Student: The target is a DUF3718 domain-containing protein from Shewanella: MKKVMTLTVLIFTSLAFNATAAMDPNIEQTLIKVCKTAMSDNIYKFNKTMMENKINKRRIFPRLVCNGESFHEFAISNGANRIAKKIAPFVKGETSITDLVMNNTSPKVLPVTF

The starting design is a 67-residue minibinder: SDADMADFVLFVLRKAKKDPEAFLALIDDEDDRRLAKGLIENVDNLKFEKNKDDFKRMAAIIEKLLD

Predicted starting complex, target first:
Amino acid sequence: MKKVMTLTVLIFTSLAFNATAAMDPNIEQTLIKVCKTAMSDNIYKFNKTMMENKINKRRIFPRLVCNGESFHEFAISNGANRIAKKIAPFVKGETSITDLVMNNTSPKVLPVTF
Amino acid sequence: SDADMADFVLFVLRKAKKDPEAFLALIDDEDDRRLAKGLIENVDNLKFEKNKDDFKRMAAIIEKLLD
Repeated sequence: MKKVMTLTVLIFTSLAFNATAAMDPNIEQTLIKVCKTAMSDNIYKFNKTMMENKINKRRIFPRLVCNGESFHEFAISNGANRIAKKIAPFVKGETSITDLVMNNTSPKVLPVTF
Repeated sequence: SDADMADFVLFVLRKAKKDPEAFLALIDDEDDRRLAKGLIENVDNLKFEKNKDDFKRMAAIIEKLLD
């Protein structure tokens, strides 16, 4: 009885951890739009999207995760090389997405899927 | 694509029209500044198909500013 309750609490604790912090749907849609600009090397749509949505590149580019890849890696994976070069200066202070998650007490990872 | 370039150039020029002097002050080259001024003043009547070279040159100026 007592041992079964302990295991149940651990399982529920793990599920609760996964259920935290839903993103604002409007912010999520904006970040999906930002990710989508890196699916082709279309610098004009990229620049227009950043300007229209007043994207803070210093805050967003290091934290954005597109379909499980960092924004920089996502751009490279899609062959968006000019866009990847535009992202790189903003993420050079970061070591990896794992470091952001493991060491992050301030900046949150901003994951989106689409 | 040329359509995406034209759309972006028009977007920037319409924003610049709200404060042309502030935008033009960012452009170092006098000939580039003169082109940008003329395009801002005529932005509502600009057609890419009739001004292809001006749009391409203006796109390059904007990229230099964003660099």

How does it sit?

Tutor: Every structure here is predicted, and each outcome is computed from the modelled interface rather than measured. On binder helix 1, Asp4, Met5, Asp7, Phe8, Phe11 and Val12 follow the target from Asn42 to Glu52. On helix 4, Glu63 hydrogen-bonds to target Asn47, and Leu66 rests against target Asn47 and Met51. The binder ends in a loop at Asp67.

Student: What happens with p.Ala6Val, p.Ile62Leu and p.Asp67Trp?

Tutor: Ala6 and Ile62 make no steady contact, while Asp67 forms a salt bridge with target Lys86. This mutant scores above the start and becomes the working design. Trp67 nestles among target Ile43, Phe46, Lys57, Phe61, Lys86 and Phe90 and hydrogen-bonds to Asn47. Filling that largely hydrophobic pocket probably explains the gain, since Val6 and Leu62 stay off the interface, though no edit is isolated.

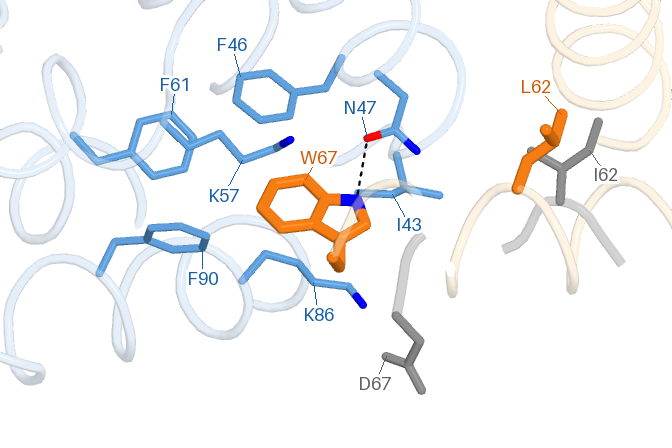
Edits p.Asp67Trp and p.Ile62Leu with target Phe46, Phe61 and Phe90, showing old side chains in gray, new ones in orange and target residues in blue. These views use one predicted model apiece and draw its polar contacts as dashes; some don't hold up in repeat predictions, and the text doesn't count them.

Student: What about p.Phe11Val with p.Trp67Phe?

Tutor: Phe11 lies against target Lys48, Met51 and Glu52, and Trp67 fills the pocket. Predicted affinity falls sharply, with no reliable pose. Both side chains shrink, probably burying less surface.

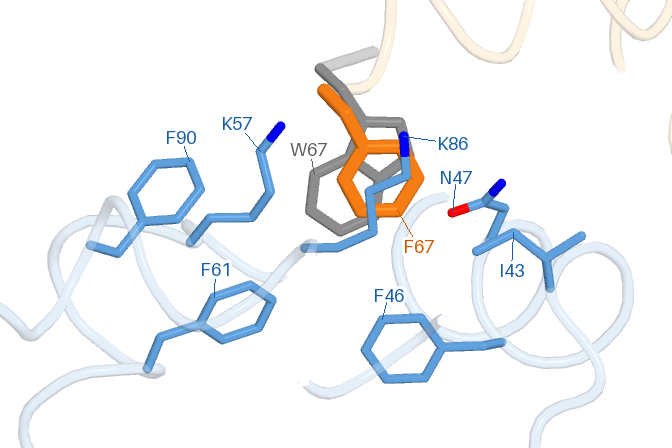
Edit p.Trp67Phe with target Phe46, Phe61 and Phe90.

Student: And p.Phe8Leu with p.Leu66Tyr?

Tutor: Phe8 touches target Tyr44, Asn47 and Lys48. Leu66 touches target Asn47 and Met51, and its backbone hydrogen-bonds to Lys57. Predicted affinity rises, and both edits join the working design. Those contacts persist, while Leu8 reaches target Met51 in place of binder Phe11 and Val12, and Tyr66 adds packing against target Met50 and Lys57. Better coverage of the methionines may be the benefit.

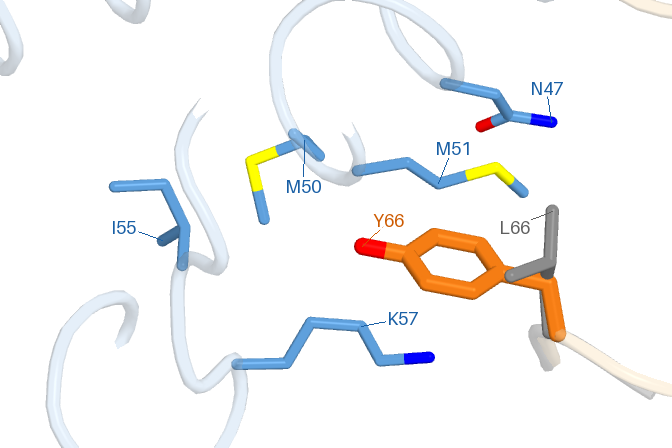
Edit p.Leu66Tyr with target Met50, Met51 and Lys57.

Student: How do p.Asp7Glu and p.Glu63Pro fare?

Tutor: Asp7 only grazes target Lys48, but Glu63 bonds to target Asn47 and pairs with Lys86. The mutant scores far below the working design and cannot be placed reliably. Proline removes the charge and probably distorts helix 4.

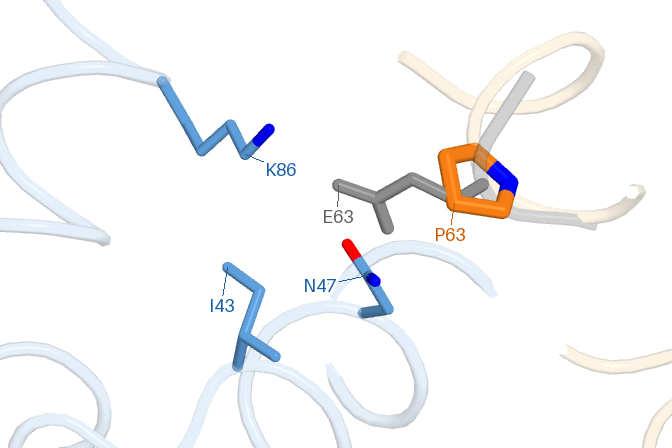
Edit p.Glu63Pro with target Asn47 and Lys86.

Student: Suppose we combine p.Leu8Trp, p.Tyr66Leu and p.Trp67Tyr.

Tutor: Leu8 spans target Tyr44 to Met51, Tyr66 covers both methionines, and Trp67 occupies the pocket. Predicted affinity falls. Trp8 keeps the same partners, but Leu66 loses target Met50, and Tyr67, though reaching Met50, misses Ile43, Phe46 and Phe61. The smaller ring seems to leave the pocket partly empty.

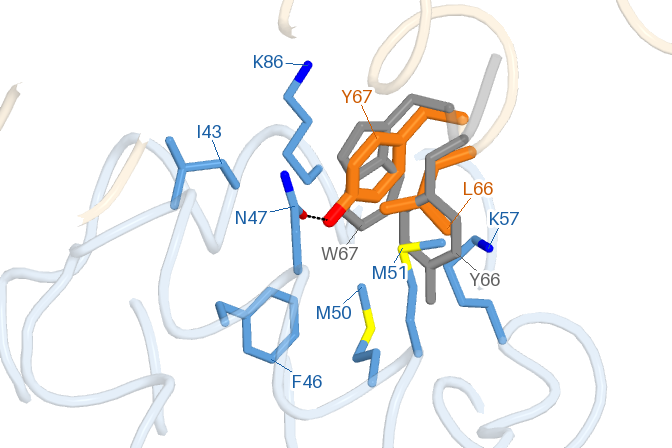
Edits p.Trp67Tyr and p.Tyr66Leu with target Phe46, Asn47 and Met50.

Student: What comes of p.Phe11Ala, p.Val12Leu and p.Ala59Arg?

Tutor: Phe11 leans on target Lys48 and Glu52, while Val12 and Ala59 brush target Met51 and Tyr44 respectively. There is a large fall in predicted affinity and no dependable pose. Losing the ring could matter, as could crowding by the larger replacements.

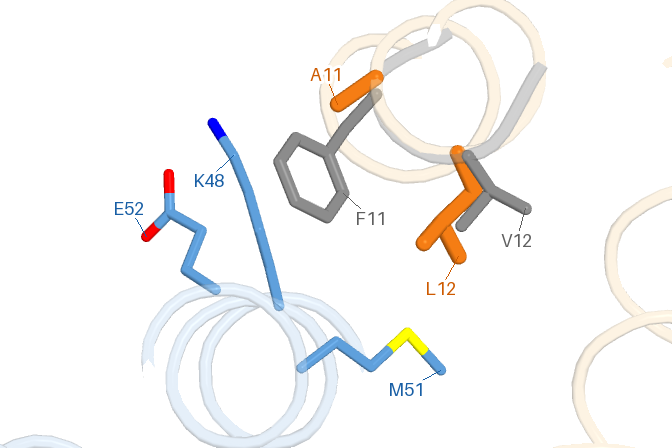
Edits p.Phe11Ala and p.Val12Leu, overlaid on the earlier pose, with target Lys48, Met51 and Glu52.

Student: And p.Phe11Tyr with p.Glu63Tyr?

Tutor: Phe11 meets target Lys48 and Glu52, and Glu63 engages target Asn47 and Lys86. This pair scores far below the working design, its placement uncertain. Neutral tyrosine cannot keep the salt bridge, which may contribute.

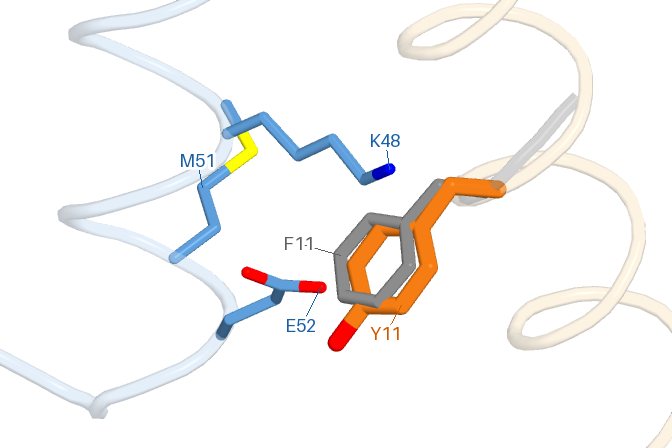
Edit p.Phe11Tyr, overlaid on the earlier pose, with target Lys48 and Glu52.

Student: What do p.Leu8Trp and p.Tyr66Asn do?

Tutor: Both old residues touch target Asn47 and Met51. Predicted affinity falls steeply. Neither replacement reaches Met51, and although Asn66 hydrogen-bonds to target Lys86, binder Trp67 loses target Phe46 and Asn47 and picks up Met51. That suggests the ring at 66 helps seat its neighbour.

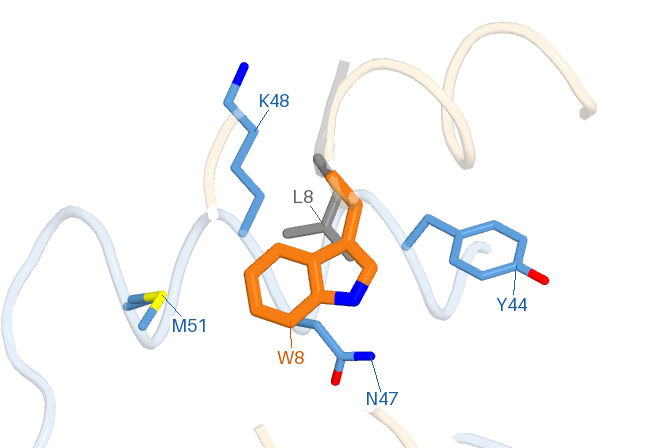
Edit p.Leu8Trp with target Tyr44, Asn47 and Lys48.

Student: How about p.Met5His, p.Asp7Glu and p.Phe11Tyr?

Tutor: Met5 rests on target Tyr44, Asp7 skims target Lys48, and Phe11 covers that lysine and Glu52. The mutant scores far below the working design, without a trustworthy pose. Making two hydrophobic contacts more polar may be responsible.

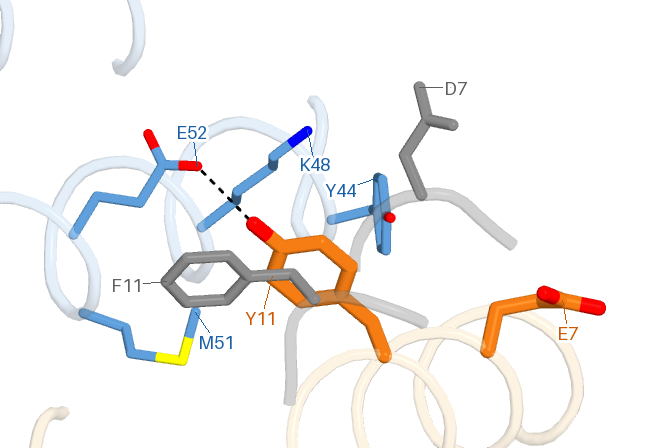
Edits p.Phe11Tyr and p.Asp7Glu with target Lys48 and Glu52.

Student: What follows from p.Asp4Phe, p.Leu8Asn and p.Glu63Ser?

Tutor: Asp4 hydrogen-bonds to target Asn42, Leu8 lies along the target helix, and Glu63 pairs with target Lys86. Predicted affinity falls greatly, and the binder relocates. Phe4 now meets target Leu31, Ile32 and Leu64, while Asn8 and Ser63 bond to the target backbone at Val65 and Asp24. Losing anchors on both helices probably undermines the original pose.

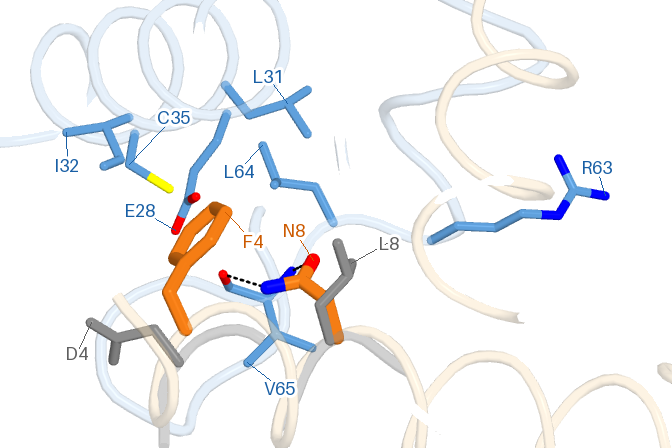
Edits p.Asp4Phe and p.Leu8Asn, with the old binder overlaid on the mutant's pose, near target Leu31, Ile32 and Val65.

Student: And p.Leu8Phe, p.Phe11Tyr and p.Trp67Asp?

Tutor: Leu8 and Phe11 share target Lys48, and Trp67 holds the pocket. This scores far below the working design. Tyr11 takes over target Met51 from position 8, and Asp67 regains its salt bridge to target Lys86, apparently a poor substitute for a filled pocket.

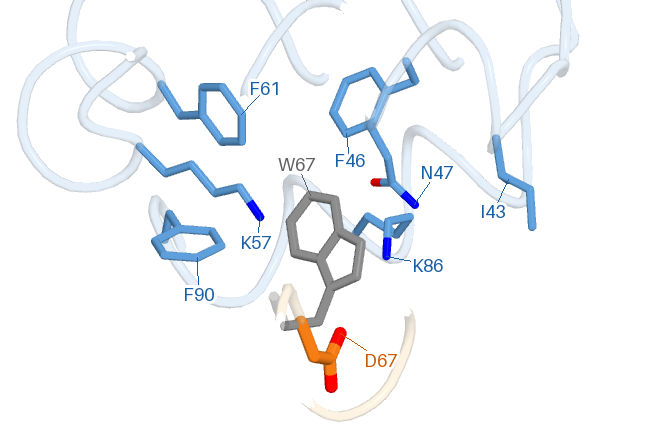
Edit p.Trp67Asp with target Phe46, Lys86 and Phe90.

Student: What about p.Asp4Ser with p.Leu8Gln?

Tutor: Asp4 contacts target Asn42, Tyr44 and Lys45, and Leu8 continues from Tyr44 to Met51. Predicted affinity falls a long way, leaving the pose unresolved. Serine may be too short, and glutamine too polar.

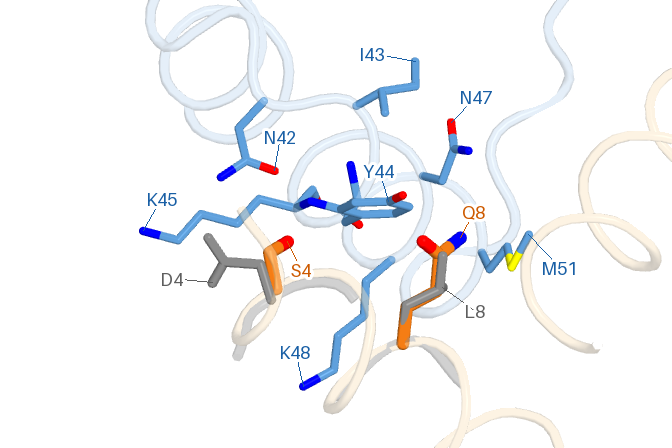
Edits p.Leu8Gln and p.Asp4Ser, overlaid on the earlier pose, with target Asn42, Tyr44 and Met51.

Student: Take p.Asp7Val, p.Leu8Glu and p.Phe11Tyr.

Tutor: All three old residues touch target Lys48, Asp7 only lightly. The result scores far below the working design, with no convincing placement. Burying a charge at position 8 is one plausible cost.

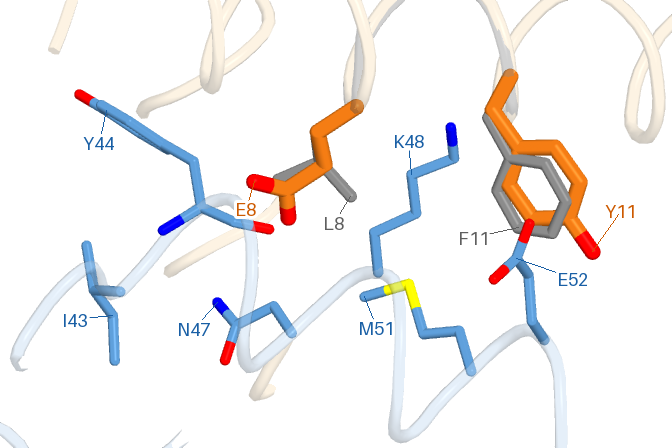
Edits p.Phe11Tyr and p.Leu8Glu, overlaid on the earlier pose, with target Tyr44, Lys48 and Met51.

Student: How do p.Asp4Asn, p.Tyr66Asp and p.Trp67Glu compare?

Tutor: The old residues engage the target's Asn42, methionines and pocket, respectively. Predicted affinity falls heavily, and no clear pose emerges. Despite nearby target lysines, acids seem unable to replace the rings' packing.

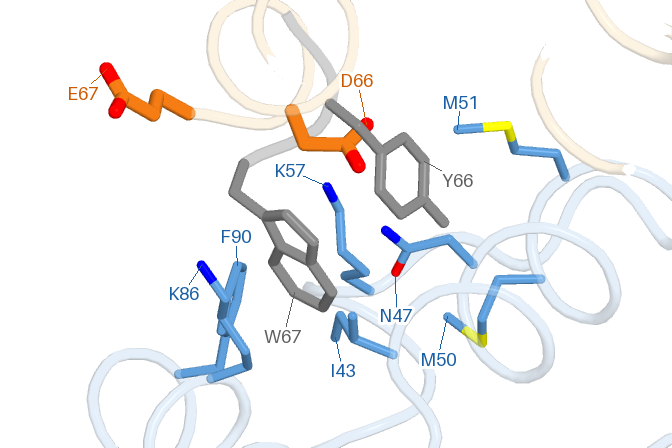
Edits p.Trp67Glu and p.Tyr66Asp, overlaid on the earlier pose, with target Met50, Lys57 and Lys86.

Student: And p.Met5Thr, p.Leu8Ala and p.Tyr66Glu?

Tutor: Met5 and Leu8 share target Tyr44, while Tyr66 covers target Met50 and Met51. This mutant scores far below the working design, its pose in doubt. Both helices give up hydrophobic surface, which is the likely cause.

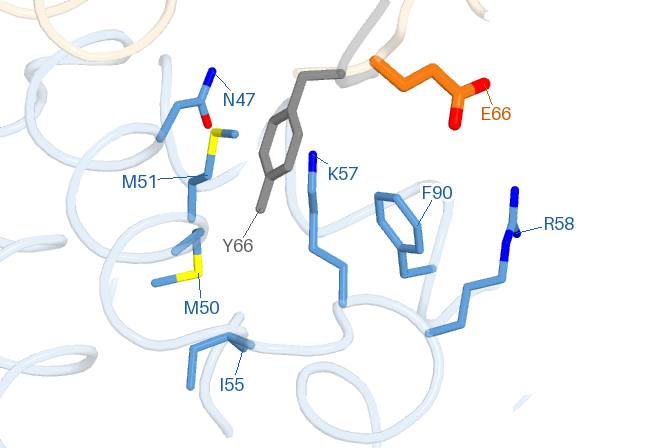
Edit p.Tyr66Glu with target Met50, Met51 and Lys57.

Student: What happens with p.Ser1Phe and p.Phe11Tyr?

Tutor: Ser1 just brushes target Asn42 and Tyr44, and Phe11 lies on target Lys48 and Glu52. Predicted affinity falls sharply, with no settled pose. Every mutant so far with Tyr11 fares badly, casting suspicion on its hydroxyl, but the edit never appears alone and the contacts offer no explanation.

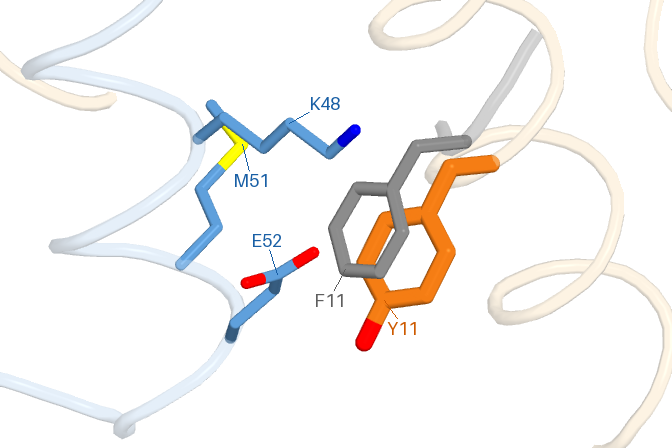
Edit p.Phe11Tyr with target Lys48, Met51 and Glu52.

Student: And p.Tyr66Leu with p.Trp67Asn?

Tutor: These rings cover the target's methionines and pocket. The pair scores far below the working design. Leu66 misses target Met50, Asn67 merely grazes target Lys86, and binder Glu63 loses its bond to target Asn47. The vacated pocket probably matters most.

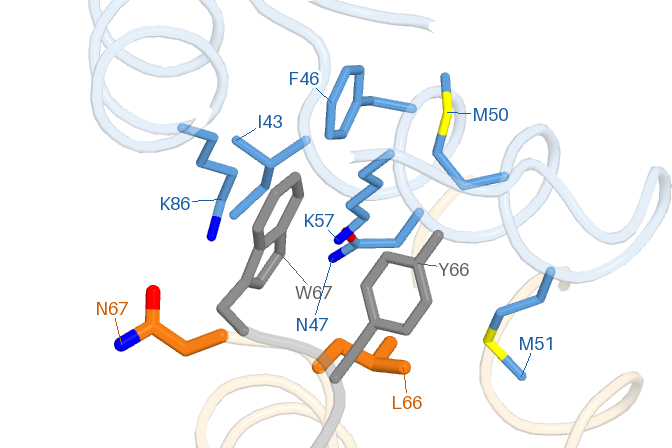
Edits p.Trp67Asn and p.Tyr66Leu with target Asn47, Met50 and Lys86.

Student: What of p.Asp7Asn, p.Leu8Lys and p.Tyr66Arg?

Tutor: Asp7 and Leu8 adjoin target Lys48, and Tyr66 touches target Lys57. The fall in predicted affinity is large, and the placement is unreliable. Those lysines may repel the added positive charges.

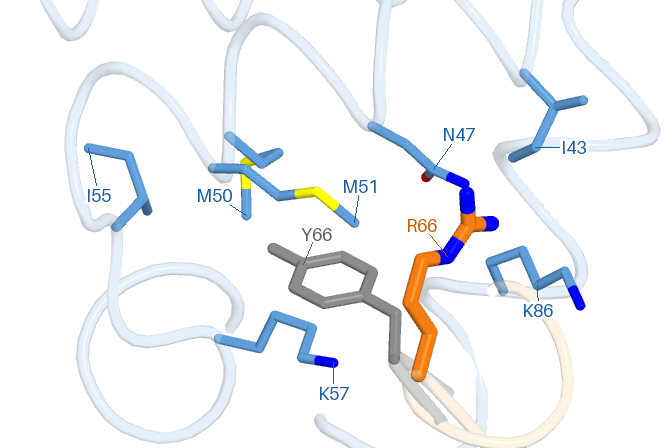
Edit p.Tyr66Arg, overlaid on the earlier pose, with target Met50, Met51 and Lys57.

Student: How about p.Glu63Leu with p.Trp67Phe?

Tutor: Both old residues hydrogen-bond to target Asn47 and contact Lys86. The mutant scores far below the working design and lacks a credible pose. Neither new side chain can hydrogen-bond, which may compound the smaller ring's poorer fit.

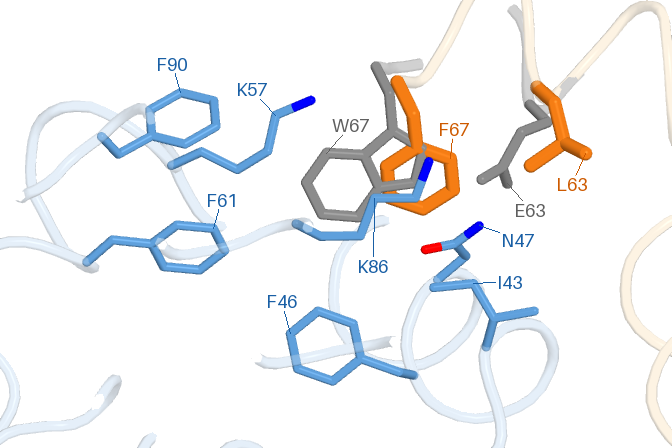
Edits p.Trp67Phe and p.Glu63Leu, overlaid on the earlier pose, with target Phe46, Asn47 and Lys86.

Student: Which design is best overall?

Tutor: The one carrying p.Ala6Val, p.Phe8Leu, p.Ile62Leu, p.Leu66Tyr and p.Asp67Trp, which scores far above the start and has a confidently predicted interface.

Its sequence is: SDADMVDLVLFVLRKAKKDPEAFLALIDDEDDRRLAKGLIENVDNLKFEKNKDDFKRMAAILEKLYW

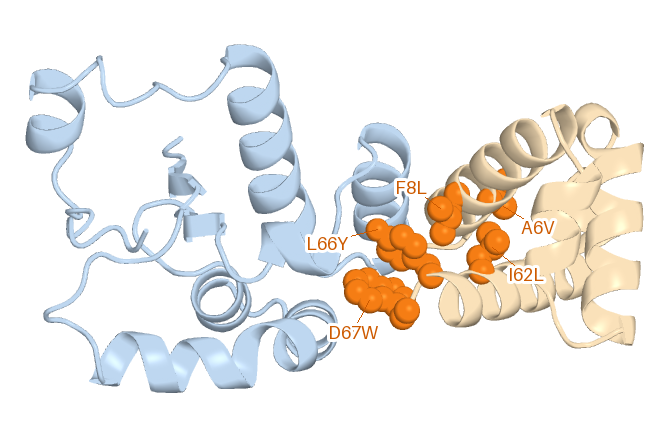
The whole final complex, with the target pale blue, the binder pale orange and side chains that differ from the start as orange spheres.

Student: So what does this target want from a binder?

Tutor: The predictions favor tryptophan at binder position 67, filling the pocket lined by target Phe46, Phe61 and Phe90 while bonding to Asn47. Beside it, they favor Tyr66 across the target's methionines, and Glu63 linking target Asn47 and Lys86. On helix 1, they favor Asp4 bonding to target Asn42, then hydrophobic Met5, Leu8 and Phe11 along the target helix from Tyr44 to Glu52.

Because the edits come in groups, these individual preferences are inferences. Still, the predictions argue against smaller residues at 67, charged or small polar ones at 8 and 66, giving up the acid at 63, and replacing Phe11, even with tyrosine.